The target is a GNAT family acetyltransferase: MLNKDTFVPMAFFKKEAYTGSMKGMRYRVKKEEEKFSAVVYPEPYCYEATPEEKKIRAAFPFTEEGRIQVLNWINQQYEENQRVWEKTART

The starting antibody Fv, numbered sequentially along each chain, is: VH: EVQLQQSGAELVRPGASVKLSCTTSGFTFTIYYIHWVKQRPEQGLEWIGRLNIKYDYEKYDPKFQGKATITVDTSSNTAYLHLSSLTSEDTAVYYCDGPDYEANMLYWGPGTSVTVSS VL: DIVMTQSPSSLTVTTGEKVTMTCKSSQSLLSKYNDVNRLTWYQQKPGQSPKLLIYWASTRQSGVPDRFTGSGSGTDFTLSISGVQAEDLAVYYCQNSLGGYITFGAGTKLELK

Predicted complex (target, then binder):
């Protein structure tokens, strides 16, 4: 699970996309304009190789509140669709 | 702007089946769950179930197992609620709704009235 | 199943008053995955579809007036309306969504004197 106390700061997103995974679920967060662009998608393929119809996306304001909302949203996608992620997990 | 349109009122006999439809103005990346909610006359809201369109993953309230089935035809941007073995207890307004990206029921259809009468 | 209990079943008020209604769940709605309460408030005006007011117990949906305030945690939740207006006459429903399963409360009807 993503933790608000260890999540990367706003400055990170000004320069790079943030990526990671939770057993079976991958996520990517990038600054686009003045918003966080967040996406979750199933393993096993990378972002570019995963079909768009398998991606779930959200956008949040590029603010400290938005940074926390992105984190909460990613963890919520994991919670709500666990059986999907369990099916795609390799271990 | 996302808008949901629902099929017209249905008058059906007990024991029959009915298929209700819900058409979006187009699937957007913010509509990837379709929920159906039942509201009997002068009563509260009852969640029937949802379909995750992206992963073809269904969840139903146990009370509706065997009664309701949710399907989607993405080529026509239409979701369906199939109700079987209708009884007077199925007389209700049926709402389709889709969440925004926080998975809440943000976009509600106008409702379809189903009346089960002998 | 998580049971949602709303009280009171109805309220009669005068415009400008502050109203408070409660929603109680049979189990904690605090998610172990993101430390938010999976509690949503809806407003349904007569003859209309429900409208989302507040999600995650206290986060106001875009376009919802500041007079609507959601609070609470765990099993006990409150919706408050400061300075009720005529357009606020509706039935208010709380909703659990823990684990992606949905349960509604029976609603609180707000009426004008």
């Amino acid at each position: 699970m993503l933790n608000k106390d260890t999540f990367v700061p706003m400055a990170f997103f000004k320069k790079e996309a943030y990526t990671g995974s939770m057993k079976g679920m991958r996520y990517r967060v990038k600054k686009e304009e003045e918003k966080f662009s967040a996406v979750v998608y199933p393993e096993p393929y990378c972002y570019e190789a995963t079909p768009e119809e398998k991606k779930i996306r959200a956008a949040f304001p590029f603010t400290e509140e938005g940074r926390i909302q992105v984190l909460n949203w990613i963890n919520q996608q994991y919670e709500e669709n666990q059986r999907v992620w369990e099916k795609t997990a390799r271990t | 702007e996302v808008q949901l349109q629902q099929s017209g009122a249905e008058l059906v006999r007990p024991g029959a089946s009915v298929k209700l439809s819900c058409t979006t103005s187009g699937f957007t990346f913010t509509i990837y769950y379709i929920h159906w909610v039942k509201q009997r006359p002068e009563q509260g809201l009852e969640w029937i179930g949802r379909l995750n369109i992206k992963y073809d993953y269904e969840k139903y309230d146990p009370k509706f197992q065997g009664k309701a089935t949710i399907t989607v035809d993405t080529s026509s941007n239409t979701a369906y609620l199939h109700l079987s073995s209708l009884t007077s207890e199925d007389t209700a307004v049926y709402y389709c709704d889709g969440p925004d990206y926080e998975a809440n029921m943000l976009y509600w259809g106008p409702g379809t009235s189903v009346t089960v009468s002998s | 199943d998580i049971v949602m209990t709303q009280s009171p079943s109805s309220l009669t008020v005068t415009t400008g008053e502050k109203v408070t209604m409660t929603c109680k769940s049979s189990q904690s709605l605090l998610s172990k995955y993101n430390d938010v309460n999976r509690l949503t408030w809806y407003q349904q005006k007569p003859g209309q579809s429900p409208k989302l007011l507040i999600y995650w117990a206290s986060t106001r949906q875009s376009g919802v007036p500041d007079r609507f305030t959601g609070s609470g945690s765990g099993t006990d939740f409150t919706l408050s309306i400061s300075g009720v207006q005529a357009e606020d006459l509706a039935v208010y429903y709380c909703q659990n969504s823990l684990g992606g399963y949905i349960t509604f409360g029976a609603g609180t009807k707000l009426e004008l004197k």

All structures and outcomes here are computed predictions, and none comes from a laboratory measurement.

## Trial 1: heavy-chain Y57D

Problem: Heavy-chain Y57, in CDR-H2, rests against target N81, R83 and V84. What does Y57D do?

Solution: Predicted binding is much weaker, and the starting design remains the running best. The variant has no reliable modelled pose. In this sequence, aspartate apparently cannot make up for the ring's contacts.

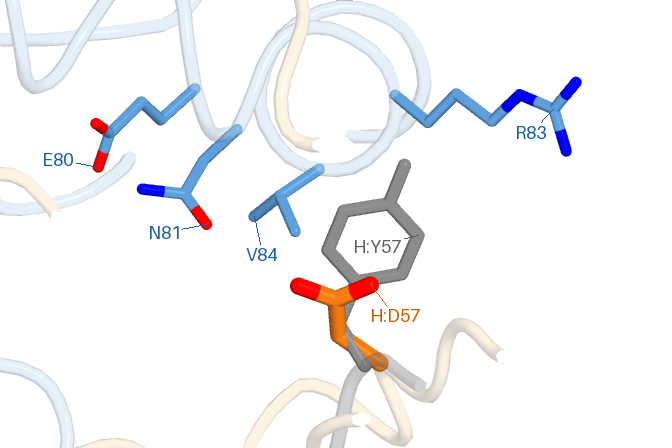
Heavy-chain Y57D is overlaid on the earlier design's pose near target E80, N81, R83 and V84, with the old side chain gray, the new one orange and target residues blue. The close-ups each come from a single predicted structure, whose polar contacts are dashed; the text goes by what most predictions agree on, which may be fewer bonds.

## Trial 2: heavy-chain A103L

Problem: Heavy-chain A103, in CDR-H3, only grazes target Q76 and E80. How does the larger side chain of A103L fare?

Solution: The change is predicted to be strongly deleterious and is dropped. The antibody cannot be placed with confidence, perhaps because leucine needs more room than this spot offers.

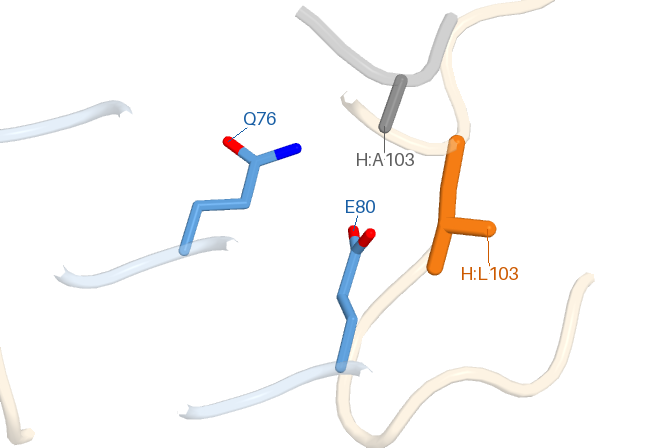
Heavy-chain A103L is overlaid on the earlier pose beside target Q76 and E80.

## Trial 3: heavy-chain I34V and K54R

Problem: Heavy-chain I34, in CDR-H1, makes no lasting target contact. Heavy-chain K54, in CDR-H2, hydrogen-bonds to the backbone of target E52 and K55 and lies against E53 and I56. What follows from I34V with K54R?

Solution: Predicted binding is stronger, and the pair enters the running best. Valine stays off the target. Arginine keeps the contacts with target E53, K55 and I56 but loses the bond to E52. Elsewhere, heavy-chain R50 and light-chain R38 gain salt bridges to target E80. These may explain the gain, though neither change can be credited alone.

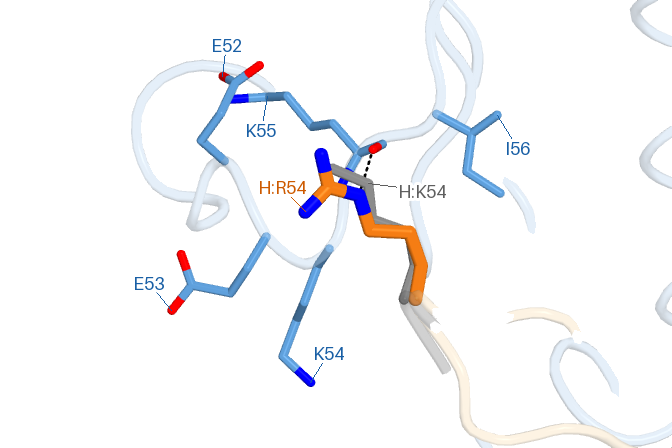
Heavy-chain K54R is shown with target residues E52 to I56.

## Trial 4: heavy-chain Y57V and light-chain Y33F

Problem: Heavy-chain Y57 covers target N81, R83 and V84. Light-chain Y33, in CDR-L1, touches target M1, N75, Y78 and E79, and its backbone hydrogen-bonds to N75. What happens when they become valine and phenylalanine, respectively?

Solution: The pair makes predicted binding much weaker and is discarded. No dependable pose emerges. Valine's shorter reach, the missing light-chain hydroxyl, or both could be responsible.

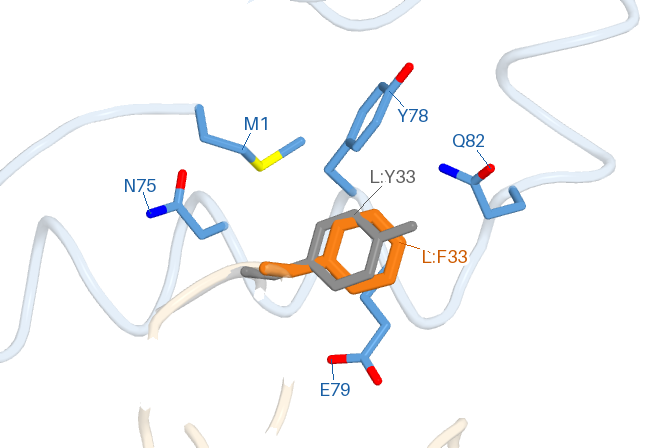
Light-chain Y33F appears with target M1, N75, Y78, E79 and Q82.

## Trial 5: heavy-chain Y33V and light-chain V36Y

Problem: Heavy-chain Y33, in CDR-H1, hydrogen-bonds to target Q77 and N81, while light-chain V36, in CDR-L1, brushes target N72. How do Y33V and V36Y fare together?

Solution: They are predicted to be strongly deleterious, so the running best stands. The pose is uncertain. Valine's side chain cannot hydrogen-bond to the target amides, and the new tyrosine may crowd the helix, but these effects cannot be separated.

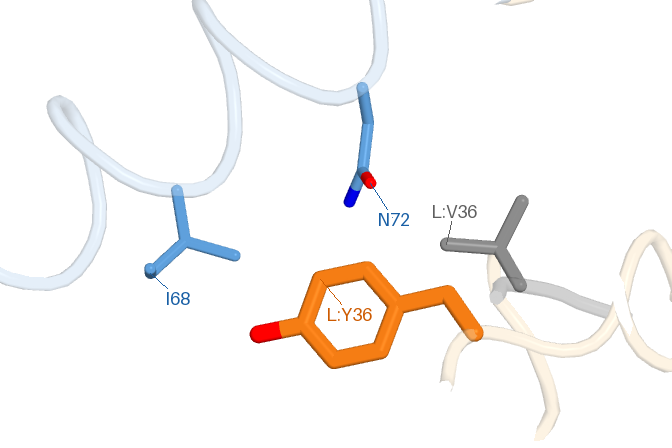
Light-chain V36Y is drawn beside target I68 and N72.

## Trial 6: heavy-chain Y57R

Problem: Heavy-chain Y57R puts a positive charge where tyrosine meets target N81, R83 and V84. What is the effect?

Solution: Predicted binding is far weaker, and tyrosine stays. With no trustworthy pose to inspect, repulsion from target R83 is a plausible but unconfirmed cause.

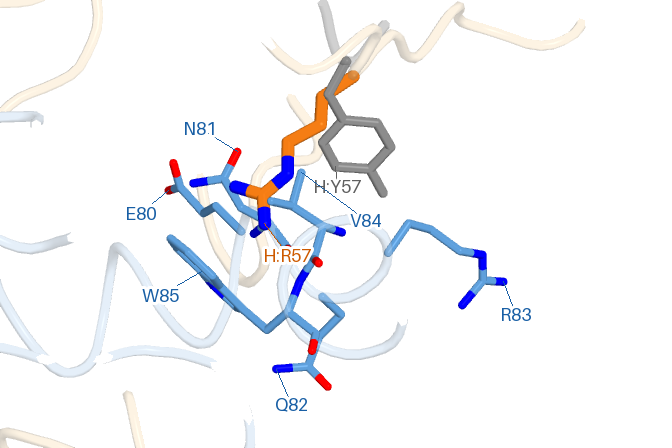
Heavy-chain Y57R is overlaid on the earlier pose with target residues E80 to W85.

## Trial 7: heavy-chain R54Y

Problem: Heavy-chain R54 lies along target E53 and I56 and hydrogen-bonds to the backbone of target K55. What does an aromatic ring do here, in R54Y?

Solution: This change is predicted to be strongly deleterious and is not kept. Tyrosine touches target E53 through I56 but lacks the backbone bond. Heavy-chain R50 also loses its hydrogen bond to target N81, although light-chain W56 gains one to target Q76. The site seems to prefer a flexible, positive donor beside the acidic target E52 and E53.

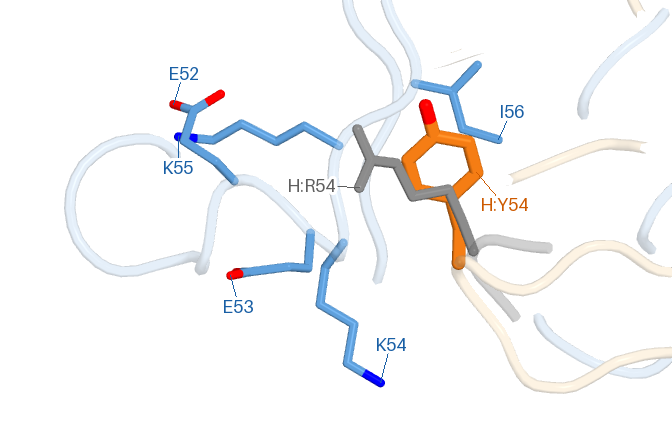
Heavy-chain R54Y is shown against target residues E52 to I56.

## Trial 8: heavy-chain Y33W and light-chain R38Y

Problem: Heavy-chain Y33 hydrogen-bonds to target Q77 and N81. Light-chain R38, in CDR-L1, leans on target Q76 and forms salt bridges with E79 and E80. What comes of Y33W plus R38Y?

Solution: Predicted binding becomes much weaker, and neither change is carried forward. The complex has no reliable pose. Losing the heavy-chain hydroxyl and the light-chain charge may strip polar partners from the same target helix.

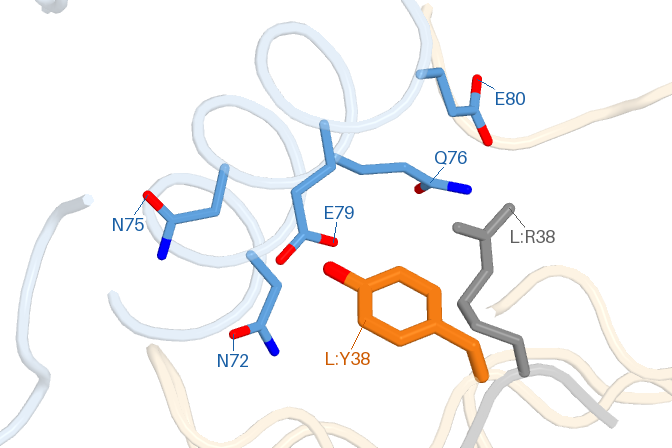
Light-chain R38Y appears with target N72, N75, Q76, E79 and E80.

## Trial 9: light-chain R38Y

Problem: Light-chain R38 contacts target Q76 and pairs with E79 and E80. What does R38Y do alone?

Solution: It is predicted to be deleterious, so arginine stays. Tyrosine touches target Q76 and hydrogen-bonds to E79, but the salt bridges vanish, a likely cost. Also lost are the hydrogen bonds from light-chain Y33 and N34 to target N75 and N72, and the contact of heavy-chain E102 with target F60. The larger drop in trial 8 suggests that heavy-chain Y33W adds harm there.

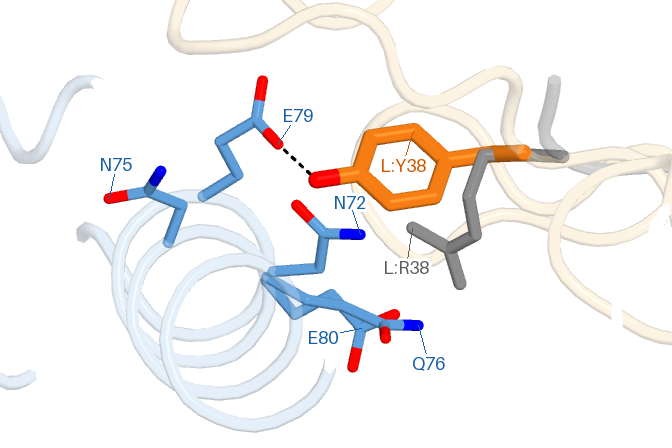
Light-chain R38Y is drawn among target N72, N75, Q76, E79 and E80.

## Trial 10: heavy-chain R54F and light-chain Y33F

Problem: Heavy-chain R54 meets target E53, I56 and the K55 backbone, while light-chain Y33 meets target M1, N75, Y78 and E79. What if both become phenylalanine?

Solution: Predicted binding is far weaker, leaving the running best unchanged. No pose is dependable. Phenylalanine cannot replace arginine's hydrogen bond, which fits trial 7, though the light-chain change may contribute.

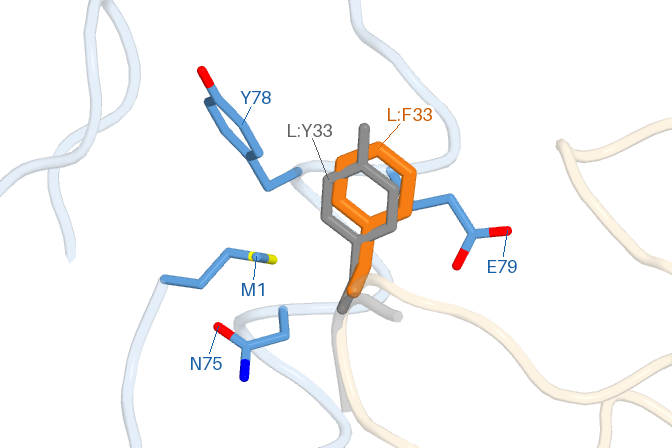
Light-chain Y33F is shown with target M1, N75, Y78 and E79.

## Trial 11: heavy-chain Y33N and P99L

Problem: Heavy-chain Y33 hydrogen-bonds to target Q77 and N81, whereas heavy-chain P99, in CDR-H3, has no consistent target contact. How does Y33N with P99L fare?

Solution: The combination is predicted to be strongly deleterious and is set aside. Its placement on the target is uncertain. Asparagine may be too short to reach tyrosine's partners, and removing proline may reshape CDR-H3.

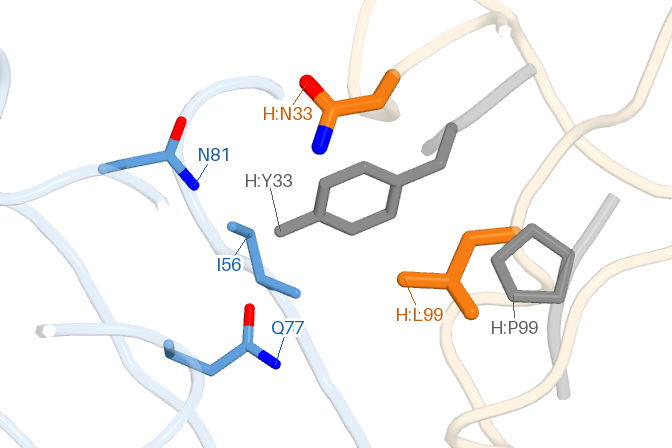
Heavy-chain Y33N and P99L appear with target I56, Q77 and N81.

## Trial 12: heavy-chain Y33N and R54Y

Problem: Heavy-chain Y33 bonds to target Q77 and N81, and heavy-chain R54 to the backbone of target K55. What results from pairing Y33N with R54Y?

Solution: Much weaker predicted binding rules out the pair, and no reliable pose is found. R54Y is already costly alone, so this says little about Y33N itself.

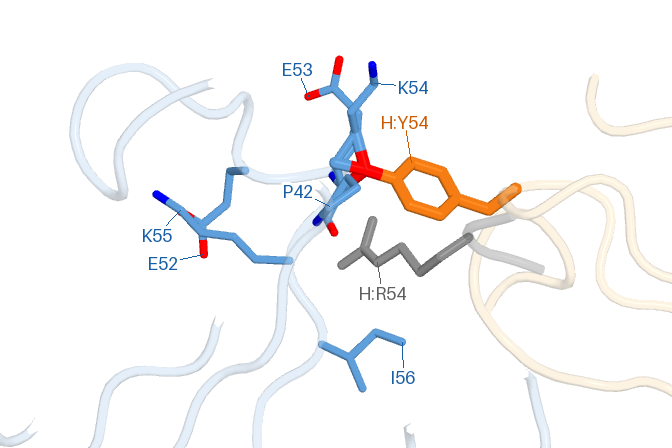
Heavy-chain R54Y is drawn with target P42 and E52 to I56.

## Trial 13: light-chain G99K and G100K

Problem: In CDR-L3, the backbone of light-chain G99 hydrogen-bonds to target E79, and light-chain G100 skims target E80. What do G99K and G100K do beside these acids?

Solution: Together they are predicted to be strongly deleterious, and the glycines stay. Despite the complementary charges, the antibody finds no convincing pose. The loop may need glycine's small size or backbone freedom at one or both positions.

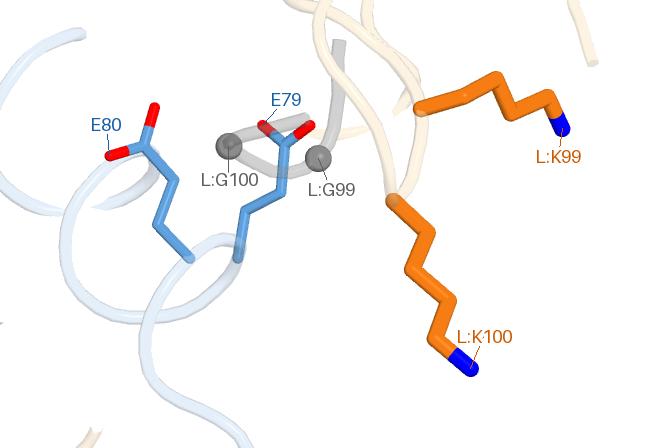
Light-chain G99K and G100K are overlaid on the earlier pose beside target E79 and E80.

## Trial 14: heavy-chain F29S and Y32V

Problem: In CDR-H1, heavy-chain F29 makes no persistent target contact, and heavy-chain Y32 rests on target I56. What happens when F29S and Y32V shrink both?

Solution: Predicted binding is stronger, and both changes join the running best. Valine still meets target I56, and serine stays clear of the target. Heavy-chain Y101 gains a hydrogen bond between its backbone and that of target A59, heavy-chain E102 trades contact with target F60 for R57, and light-chain Y33 reaches target Q82. The smaller residues may let neighbouring loops settle differently, but their separate roles are unknown.

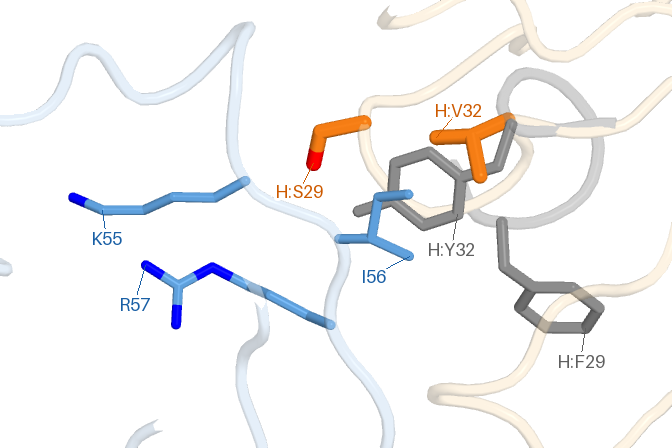
Heavy-chain Y32V and F29S are shown with target K55, I56 and R57.

## Trial 15: heavy-chain Y57L

Problem: Heavy-chain Y57 still lies against target N81, R83 and V84. How does the aliphatic replacement Y57L fare?

Solution: The change is predicted to be strongly deleterious and is dropped. Leucine touches only target R83. Heavy-chain R50 loses its hydrogen bond to target N81, and heavy-chain Y55 loses contact with target P42. Leucine seems to give up packing without supplying a polar interaction in return.

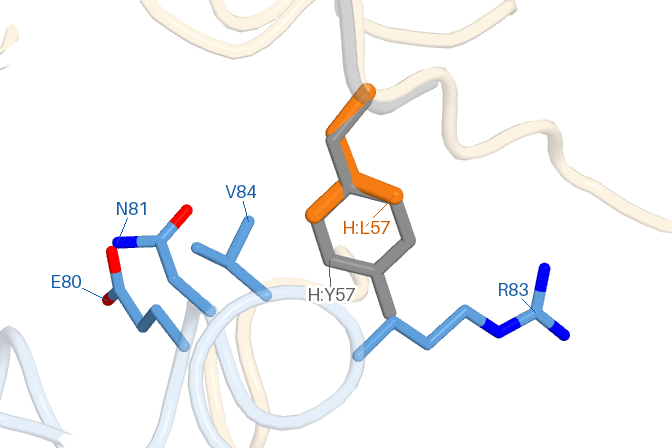
Heavy-chain Y57L appears beside target E80, N81, R83 and V84.

## Trial 16: heavy-chain R54G and Y55I

Problem: Heavy-chain R54 contacts target E53, I56 and the K55 backbone. Its CDR-H2 neighbour Y55 nestles among target P42, K54, I56, V84 and W85 and hydrogen-bonds to the target K54 backbone. What do R54G and Y55I do together?

Solution: Predicted binding is much weaker, so the running best holds. Glycine only brushes target E53 and K54, and isoleucine meets just target N81 and V84. Light-chain Y33 gains a hydrogen bond to target Q82, but the lost packing and backbone bonds probably outweigh it.

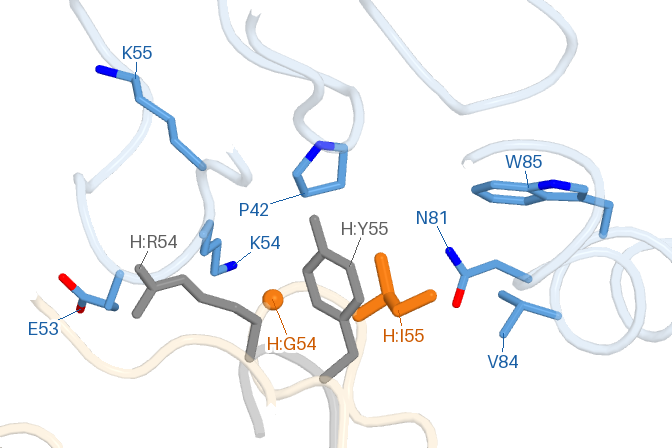
Heavy-chain Y55I and R54G are drawn with target P42, E53, K54, K55, N81, V84 and W85.

## Trial 17: heavy-chain Y57D

Problem: The running best now carries heavy-chain F29S, Y32V, I34V and K54R, with heavy-chain Y57 against target N81, R83 and V84. What does Y57D do here?

Solution: It is predicted to be beneficial and enters the running best. Aspartate forms a salt bridge with target R83 and still touches V84. The backbone of heavy-chain E58 gains a hydrogen bond to target R83, and these attractions likely outweigh the new closeness of positive heavy-chain K59 to that arginine. The same change fares badly in trial 1, so its effect depends on the changes kept since then, in a way the contacts do not explain.

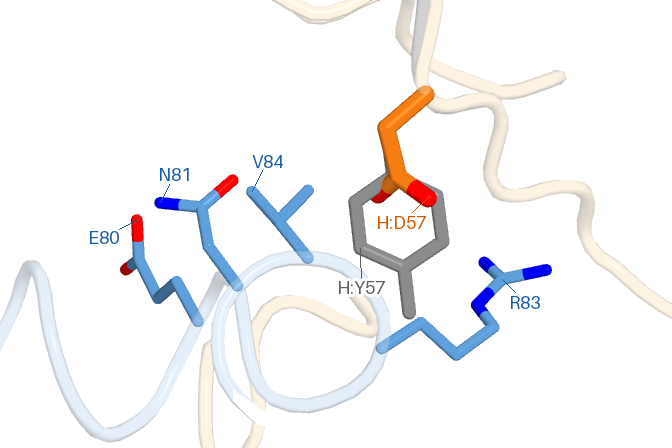
Heavy-chain Y57D is shown with target E80, N81, R83 and V84.

## Trial 18: light-chain R38Y and Y55F

Problem: Light-chain R38 lies against target Q76 and E79 and forms salt bridges with E79 and E80. Light-chain Y55, in the framework, grazes target Q69. What is the effect of R38Y with Y55F?

Solution: The pair is predicted to be neutral and is not kept. The new tyrosine touches target Q76 and hydrogen-bonds to E79, while phenylalanine makes no lasting contact. The light-chain K32 backbone gains a bond to target E79, and light-chain N34 reaches target L71 and shifts its bond from the backbone of target N72 to the side chain. These gains may offset losing the salt bridges and the backbone bonds from light-chain Y33 and G99 to target N75 and E79. Either Y55F or the newer heavy chain could explain the difference from trial 9.

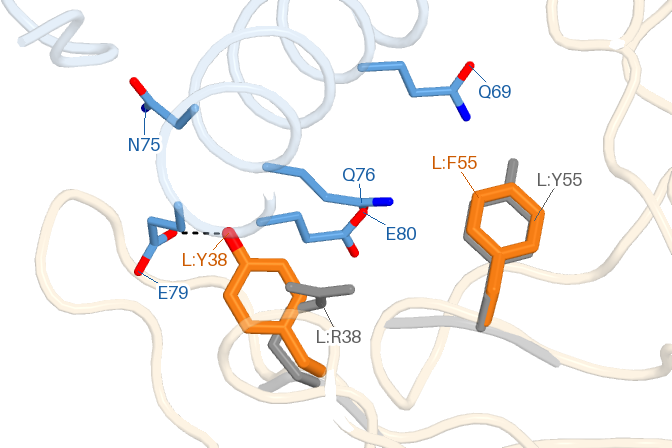
Light-chain R38Y and Y55F appear with target Q69, N75, Q76, E79 and E80.

## The overall best design

The best design comes from trial 17, and its predicted binding is much stronger than the starting design's. It carries heavy-chain F29S, Y32V, I34V, K54R and Y57D, with the light chain unchanged: VH: EVQLQQSGAELVRPGASVKLSCTTSGFTSTIVYVHWVKQRPEQGLEWIGRLNIRYDDEKYDPKFQGKATITVDTSSNTAYLHLSSLTSEDTAVYYCDGPDYEANMLYWGPGTSVTVSS VL: DIVMTQSPSSLTVTTGEKVTMTCKSSQSLLSKYNDVNRLTWYQQKPGQSPKLLIYWASTRQSGVPDRFTGSGSGTDFTLSISGVQAEDLAVYYCQNSLGGYITFGAGTKLELK

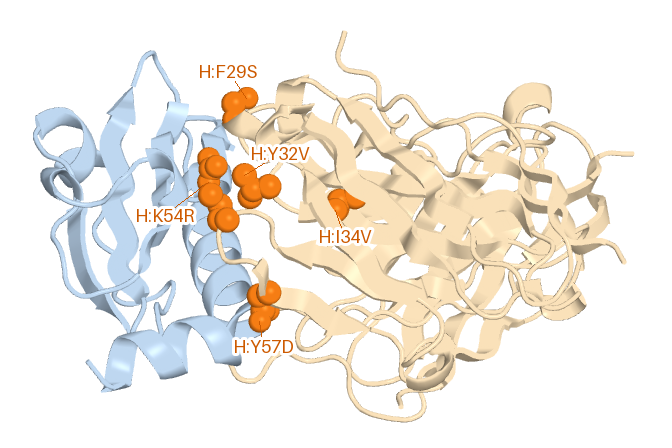
The whole final complex shows the target in pale blue, the binder in pale orange and the side chains that differ from the start as orange spheres.

## What this target wants from a binder

The predictions favor polar partners along the target helix from N72 to R83. Heavy-chain Y33, R50 and N52 hydrogen-bond to target N81, and positive light-chain R38 pairs with target E79 and E80. At heavy-chain position 57, an aspartate facing target R83 is favored with the other retained changes in place, whereas tyrosine does better in the starting sequence.

Around target I56, the predictions favor a long, positive donor at heavy-chain position 54 and retain an aromatic tyrosine at 55, while valine suffices at 32 alongside F29S. Heavy-chain Y101 and light-chain W56 add aromatic contacts with target W73, though no trial tests them.

The predictions argue against arginine or leucine at heavy-chain position 57, tyrosine at 54 and leucine at 103, and against lysines replacing light-chain G99 and G100 together. Every replacement of heavy-chain Y33, heavy-chain Y55 or light-chain Y33 also fares poorly, but always alongside another change, so keeping those tyrosines is the cautious choice.